The nanobody covered a patch of UDP-2,3-diacylglucosamine hydrolase where strands and loops exposed hydrophobic side chains beside a polar stretch of helix. All structures and binding effects described here were computed, not measured.

Target sequence: MQRFFIADIHLNDNEPVITTGFLAFIEKLPESCELYILGDLFDYWIGDDEYSSLHQKIAGALSDLSRRGINVFFIHGNRDFLIGQHFAEQCQMQILPELSLIDKKSSPLLVLHGDLLCTDDKSYQKFRRKMHNHWLQRLFLMLPMMIRRKIANKLRGESQQYNSRKSEKIMDVNQQAVSTMMQQFQAHTMIHGHTHKPAIHSFKINNIEVKRMVLGAWHDGINFIFQDSQGRFQLYLLSLNINELITTFDQSILNKA

Starting nanobody: QLQLVETGGGLVKPGGSLRLSCVVSGFPLRRYSMAWVRQAPGKELEWVSSIIVGIEIDYYEDSVKGRFTISTDNAKNTLYLQMSSLKPEDTAVYYCARLRRGAYPPSLDFDHWGQGTQVTVSS

In silico complex, binder last:
Amino acid sequence: MQRFFIADIHLNDNEPVITTGFLAFIEKLPESCELYILGDLFDYWIGDDEYSSLHQKIAGALSDLSRRGINVFFIHGNRDFLIGQHFAEQCQMQILPELSLIDKKSSPLLVLHGDLLCTDDKSYQKFRRKMHNHWLQRLFLMLPMMIRRKIANKLRGESQQYNSRKSEKIMDVNQQAVSTMMQQFQAHTMIHGHTHKPAIHSFKINNIEVKRMVLGAWHDGINFIFQDSQGRFQLYLLSLNINELITTFDQSILNKA
Amino acid sequence: QLQLVETGGGLVKPGGSLRLSCVVSGFPLRRYSMAWVRQAPGKELEWVSSIIVGIEIDYYEDSVKGRFTISTDNAKNTLYLQMSSLKPEDTAVYYCARLRRGAYPPSLDFDHWGQGTQVTVSS
């Protein structure tokens, strides 16, 4: 089984180059693979009932993957945690738990968005606990669409100002939180996004070699993690140049002459 | 042609155990999400358990958590529900079903399901 992992695409109407790159990436996926979207597919989400031509275009493209035998899995991110069942059905994608242990009986792989690991950012963790309150989410979704947009825009503005003043260390994952979670799930491999610091980290927990693989954001390039049929992982960091994407798939993944 | 065939139902005393089986044909089990649902006499359908077969993620309704275990044997194309510590309120017809893509627990949005098997928990 070939697997592709992406996160932090942050699709929005103001950056069509990202949308073009995303659609090209989806087109190149091999038949019968699995695609994992580890959150923040969209830059914001205020309800499945918001009409958007971007949302419909993306849902159509993801839905078409089902005809190619491709299973699509989605984990909520901090920007699109309100994506619900209606949109997931339009996309033909399965929403996974925010902490998902894949292949737990064979080669356990822990996948998540990554914001839960940023425990040094205490103000964000407090805000996150509020956002994940089901009662507050239900009340927000009862509001008229115009009011939801105003609230979302205000929160995004305040978040941008606050985050521009934090150190990068505070906004990165806490290493003890990583180790604790990997031990809790008995996972030797973890993939997440959120921090926008793409890398493969190898280290030891109780003398056992483990890996933490981090996905990058799509603002400056197409990036993904590929797992081949032998279970080997590789991180790809490409530009938004579609020719580079095509060449990489043809030469390294699809093995075309 | 798609078929889902449930077996393993029957009469059992409270505290007893049963294992339900669902043999599927016409599609590869590994590529789909599968569910067990039940309907007690005079009641609505109730979702019991689901599994995303290919990645082995399972889900349980709160009242059965810790008592029921969903599993698969991909070589036999068979879905199982191991039921233990059975209670009289578990009495129902149990159905094996395939979830429509995009559906997630506790979804009743199925594109195929079987005929059902009766489970009766009684003294």

Residues are numbered sequentially along each chain, not by an antibody scheme. At the start, the binder's CDR1 lay near target Gly69, CDR2 covered target Phe73, Leu96 and Pro97, and CDR3 reached the helix bearing target Gln85 and Glu89. Each mutant was compared with its parent, the best design up to that point.

## Mutant 1: R30S

Arg30 in CDR1 only grazed target Met1 and Glu34. With serine there, the design ranked worse and was set aside. The mutant could not be placed reliably on the target, and arginine's faint contacts did not explain the loss.

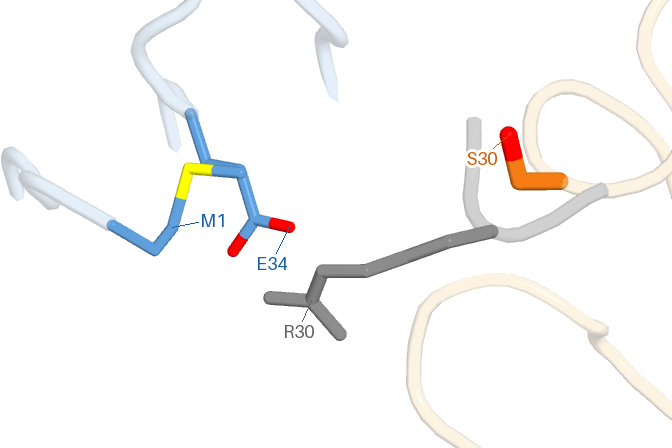
R30S near target Met1 and Glu34, with the old side chain gray, the new one orange and target residues blue. Dashes in these pictures mark polar contacts in a single prediction; the text follows the consensus of the predictions, so the two can differ.

## Mutant 2: I55L

Ile55 in CDR2 rested against target Phe73, Leu96 and Ile102 and shared a backbone hydrogen bond with target Asp103. Leucine was expected to hurt, so the parent stayed. No dependable binding geometry emerged, but since these side chains differ only in branching, shape probably mattered here.

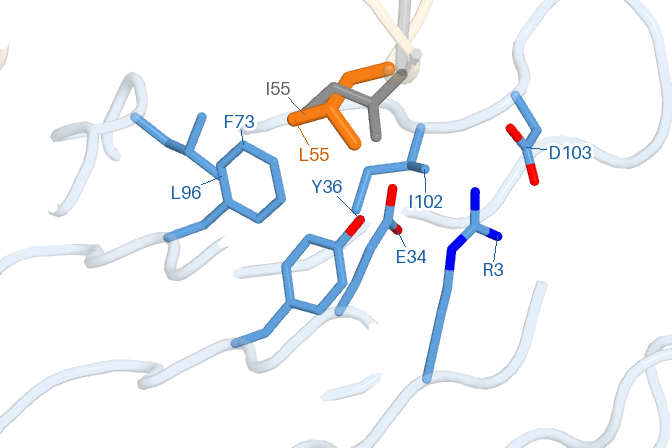
I55L among target Phe73, Leu96, Ile102 and Asp103.

## Mutant 3: E56W and G102I

Glu56 in CDR2 hydrogen-bonded to the backbone of target Lys104 and Lys105, close to the like charge of target Asp103. Gly102 in CDR3 skimmed target residues including Ala88, Gln92 and Met93. The double mutant ranked far worse and was dropped. Its placement was uncertain. Lost hydrogen bonds or crowding by either bulky replacement could have been responsible.

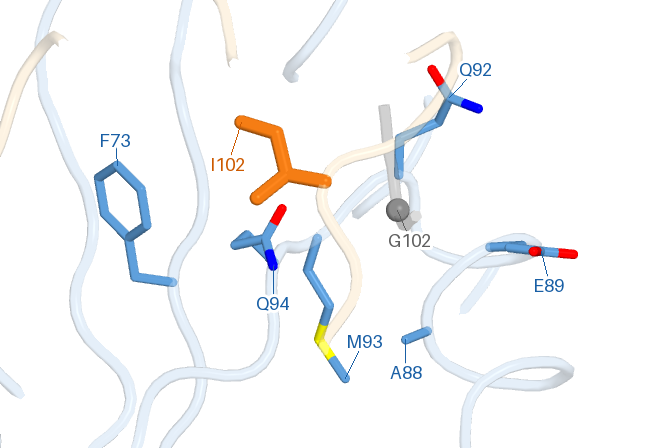
G102I laid onto the parent's pose, near target Ala88, Glu89, Gln92 and Met93.

## Mutant 4: Y104R

Tyr104 in CDR3 lay against target Gln85 and Ile95, hydrogen-bonding to the backbone of the former. Arginine made the modelled interaction much stronger, and this mutant became the parent.

Arg104 kept only the Ile95 contact. Elsewhere, binder Arg31 and Asp109 gained hydrogen bonds to target Ser66 and Gln85, respectively, and binder Ile55 reached target Tyr36. Bonds from binder Ile55 to target Asp103 and from binder Arg101 to target Asn71 disappeared. The benefit may have come from a resettling of the whole interface.

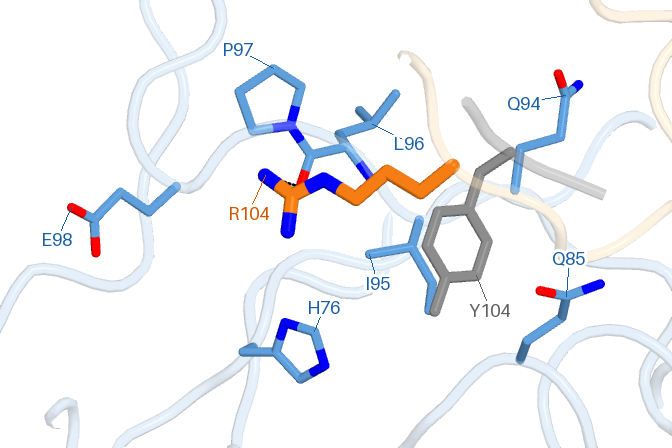
Y104R beside target His76, Gln85 and Ile95.

## Mutant 5: D109W

Asp109 in CDR3 held a hydrogen bond to target Gln85. The modelled interface improved with tryptophan, which was carried forward. Its ring spread over target Gln85, His86 and Glu89, while the backbone of binder Arg104 gained a bond to Gln85. Covering more of the helix plausibly outweighed the lost polar contact.

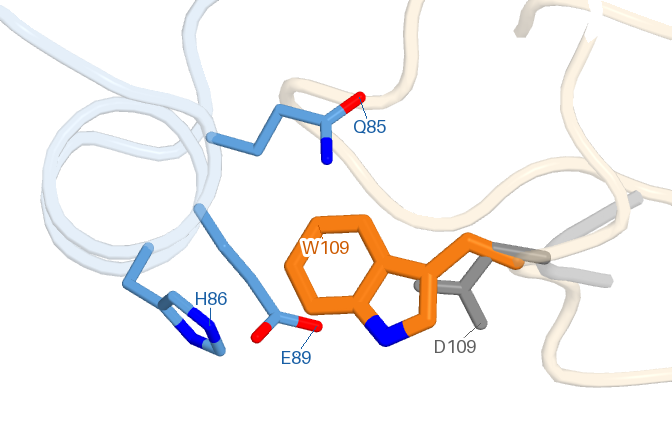
D109W with target Gln85, His86 and Glu89.

## Mutant 6: R31Y and A103S

Arg31 in CDR1 hydrogen-bonded to target Ser66 and Asn71 and leaned on Gly69, while Ala103 in CDR3 brushed target Gln85. The ranking hardly moved, and the parent was retained. Tyr31 rested on target Asn71, and Ser103 remained marginal. A restored bond from binder Arg101 to Asn71 may have offset those lost with Arg31.

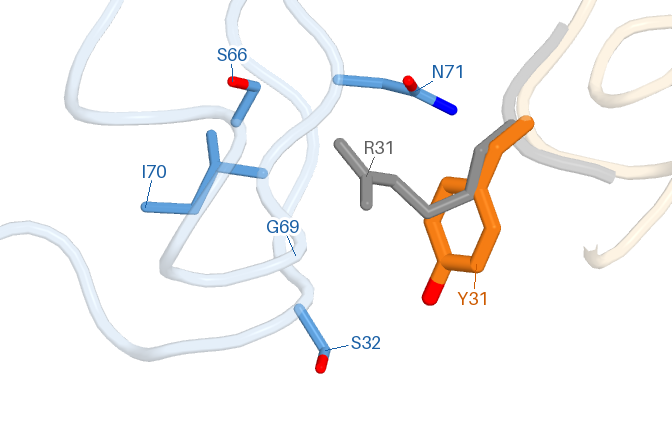
R31Y near target Ser66, Gly69 and Asn71.

## Mutant 7: I57M

Ile57 in CDR2 sat against target Pro97. Methionine weakened the modelled interaction and was not kept. It touched both Pro97 and Ser100 of the target, and binder Arg30 and Ile52 also gained contacts, but binder Arg100 and Trp109 lost their packing against target Glu89. The longer chain may have shifted the binder at the expense of CDR3.

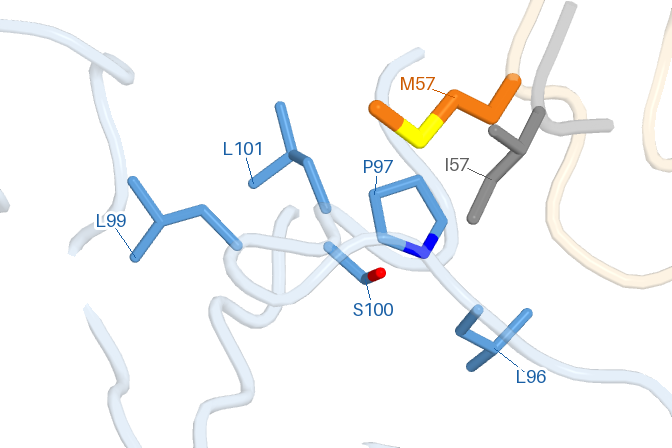
I57M beside target Leu96, Pro97 and Ser100.

## Mutant 8: I55P and R101K

Binder Ile55 still covered target Phe73, Leu96 and Ile102, and Arg101 in CDR3 lay along target Glu89 and Gln92. Together the substitutions were expected to help, and both entered the parent.

Pro55 kept the Phe73 and Ile102 contacts and recovered the backbone bond to target Asp103, while binder Ile52 settled onto target Phe73 and Leu96. Lys101 met target Gln92 and Gln94. Proline may have fixed CDR2 in a suitable shape, although its contribution could not be separated from lysine's.

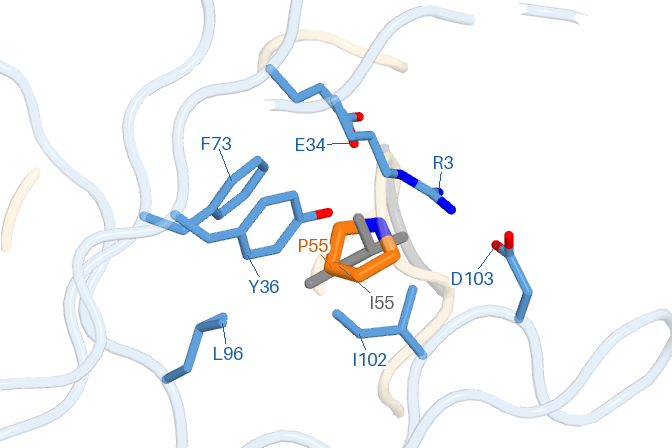
I55P among target Phe73, Leu96, Ile102 and Asp103.

## Mutant 9: Y59I and R100K

Tyr59 in CDR2 contacted target Pro97, and Arg100 in CDR3 formed a salt bridge with target Glu89. This mutant ranked about level with the parent, which stayed. Ile59 preserved the Pro97 contact, but Lys100 scarcely reached Glu89, and hydrogen bonds to target Asn71 and His76 were lost. A new bond from binder Ser107 to target Gln85 perhaps compensated in part.

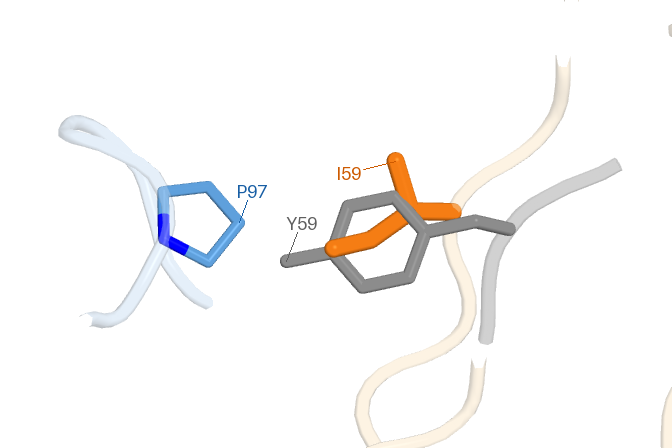
Y59I next to target Pro97.

## Mutant 10: G102P and W109L

Binder Gly102 shared a backbone hydrogen bond with target Met93, and binder Trp109 covered target Gln85, His86 and Glu89. The modelled interface deteriorated, so neither substitution was kept. Pro102 touched target Gln92 and Met93 and bonded through its backbone to Gln85, but lost the Met93 bond. Leu109 found no lasting partner. Proline's constrained backbone, which lacks an amide hydrogen, or the uncovered helix could have explained the decline.

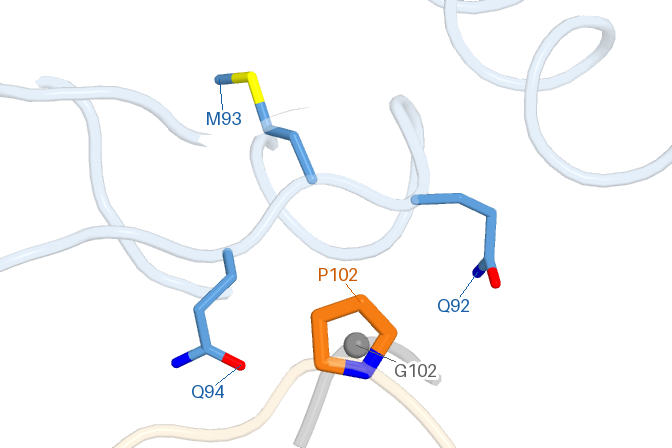
G102P near target Gln92, Met93 and Gln94, with the parent laid onto the new pose.

## Mutant 11: R104L and W109H

Binder Arg104 hydrogen-bonded to target His76 and Gln85 and touched Ile95, while binder Trp109 lay on the helix. The pair ranked worse, leaving the parent in place. Leu104 contacted target Ile95, Leu96 and Pro97, and His109 bonded to target Gln85. The added hydrophobic contact apparently did not repay the loss of arginine's bonds, tryptophan's coverage and the backbone bond to target Met93.

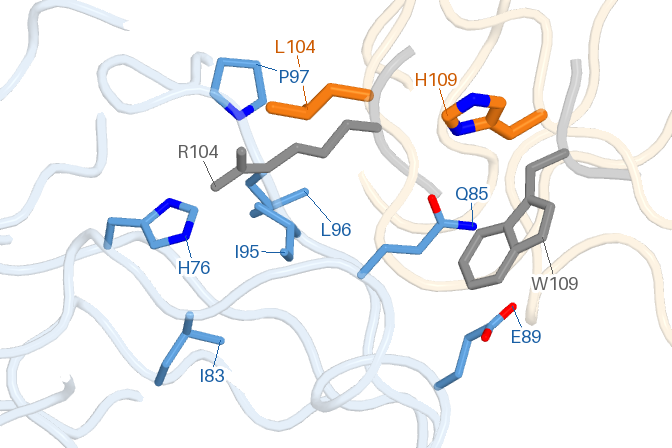
R104L and W109H with target His76, Gln85, Glu89 and Ile95 to Pro97.

## Mutant 12: P55L and R100N

Binder Pro55 engaged target Phe73, Ile102 and the Asp103 backbone, and binder Arg100 paired with target Glu89. The modelled interaction became much weaker, and the mutant was discarded. Leu55 touched target Tyr36, Phe73, Leu96 and Ile102 but lacked the backbone bond, and the short, neutral Asn100 could not form a salt bridge. Both losses may have contributed, and leucine had already fared poorly alone in mutant 2.

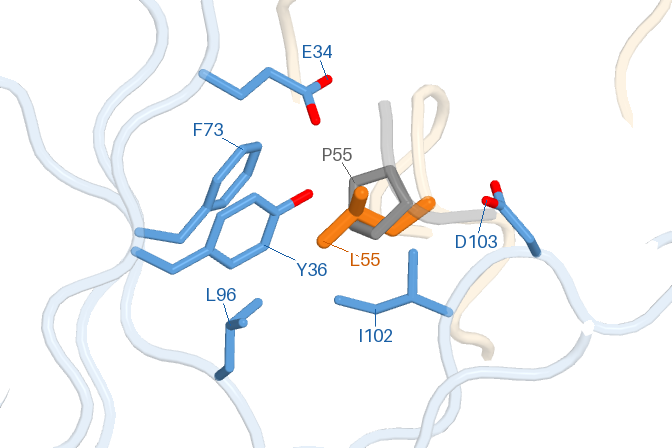
P55L among target Tyr36, Phe73, Leu96 and Ile102.

## Mutant 13: R30T

Binder Arg30 now hydrogen-bonded through its backbone to target Asn71. Threonine left the modelled interaction essentially unchanged and was not adopted. It made the same bond, suggesting that the long, charged side chain was dispensable here. Serine had ranked worse, but in a different parent.

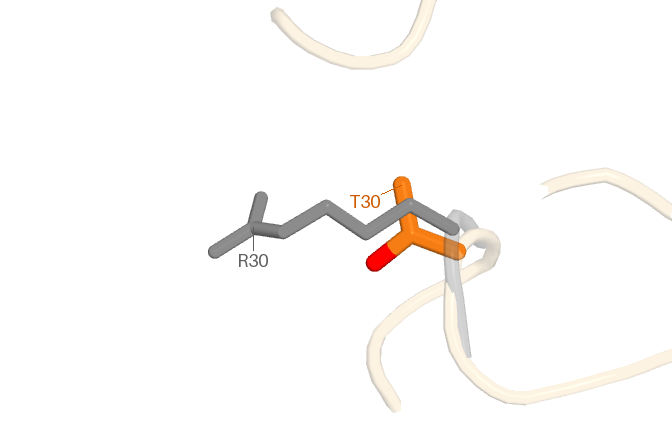
R30T, with no target residue close enough to be drawn.

## Mutant 14: R31S and W109D

Binder Arg31 lay against target Gly69 and Asn71, its backbone bonded to target Gln94, and binder Trp109 still covered the helix. With both replaced, the modelled interface improved, and the substitutions were kept.

Ser31 retained the Gln94 bond and added one to Asn71, Asp109 again bonded to target Gln85, and binder Lys101 reached target Glu89. Backbone bonds from binder Gly102 and Arg104 were lost. A small polar residue may have suited the space beside Asn71, but neither substitution was isolated in this parent, so aspartate was not shown to be better than tryptophan.

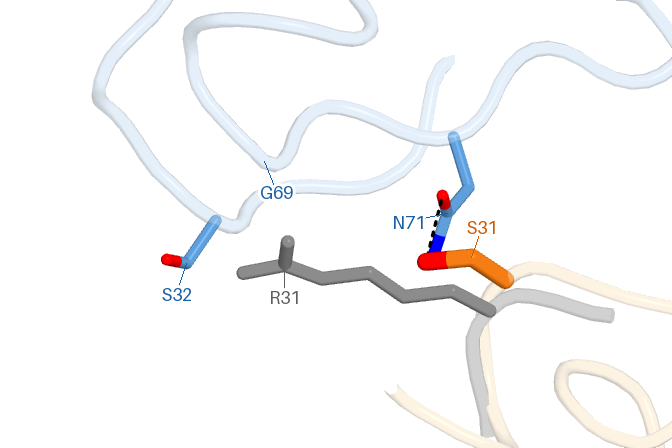
R31S near target Ser32, Gly69 and Asn71.

## The resulting design

Mutant 14 was the best overall and ranked far better than the start, with a confidently predicted interface. It carried R31S, I55P, R101K and Y104R, position 109 having returned to aspartate.

Final sequence: QLQLVETGGGLVKPGGSLRLSCVVSGFPLRSYSMAWVRQAPGKELEWVSSIIVGPEIDYYEDSVKGRFTISTDNAKNTLYLQMSSLKPEDTAVYYCARLRKGARPPSLDFDHWGQGTQVTVSS

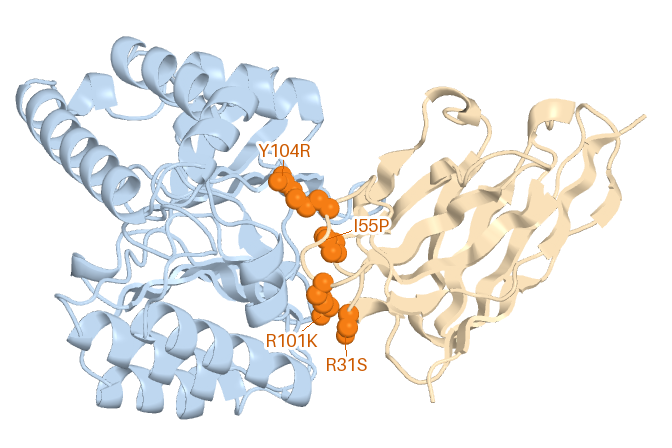
The final complex, with the target pale blue, the binder pale orange and side chains that differ from the start as orange spheres.

## What the predictions favored

In CDR2, the predictions favored a close hydrophobic fit, with Ile52 and Pro55 over target Phe73, Leu96 and Ile102, and Ile57 and Tyr59 on target Pro97. A backbone bond to target Asp103 and a salt bridge from binder Asp58 to target Lys104 bordered this patch. In CDR1, the best design used the backbone at 30 and small polar serines at 31 and 33 to hydrogen-bond with target Asn71 and Gln94.

In CDR3, arginine at 104 gave the clearest gain from a single substitution. Arg100 and Lys101 supplied long, positive side chains near target Glu89, position 102 remained glycine, and position 109 could either cover the helix with tryptophan or bond to target Gln85 with aspartate.

The predictions argued against leucine at binder position 55, methionine at 57 and, in the starting design, serine at 30. Tryptophan at 56, asparagine at 100, isoleucine or proline at 102, leucine at 104 and leucine or histidine at 109 were also disfavored, though they were tried only in pairs. Touching more of the target was not enough to favor a side chain when contacts were lost elsewhere.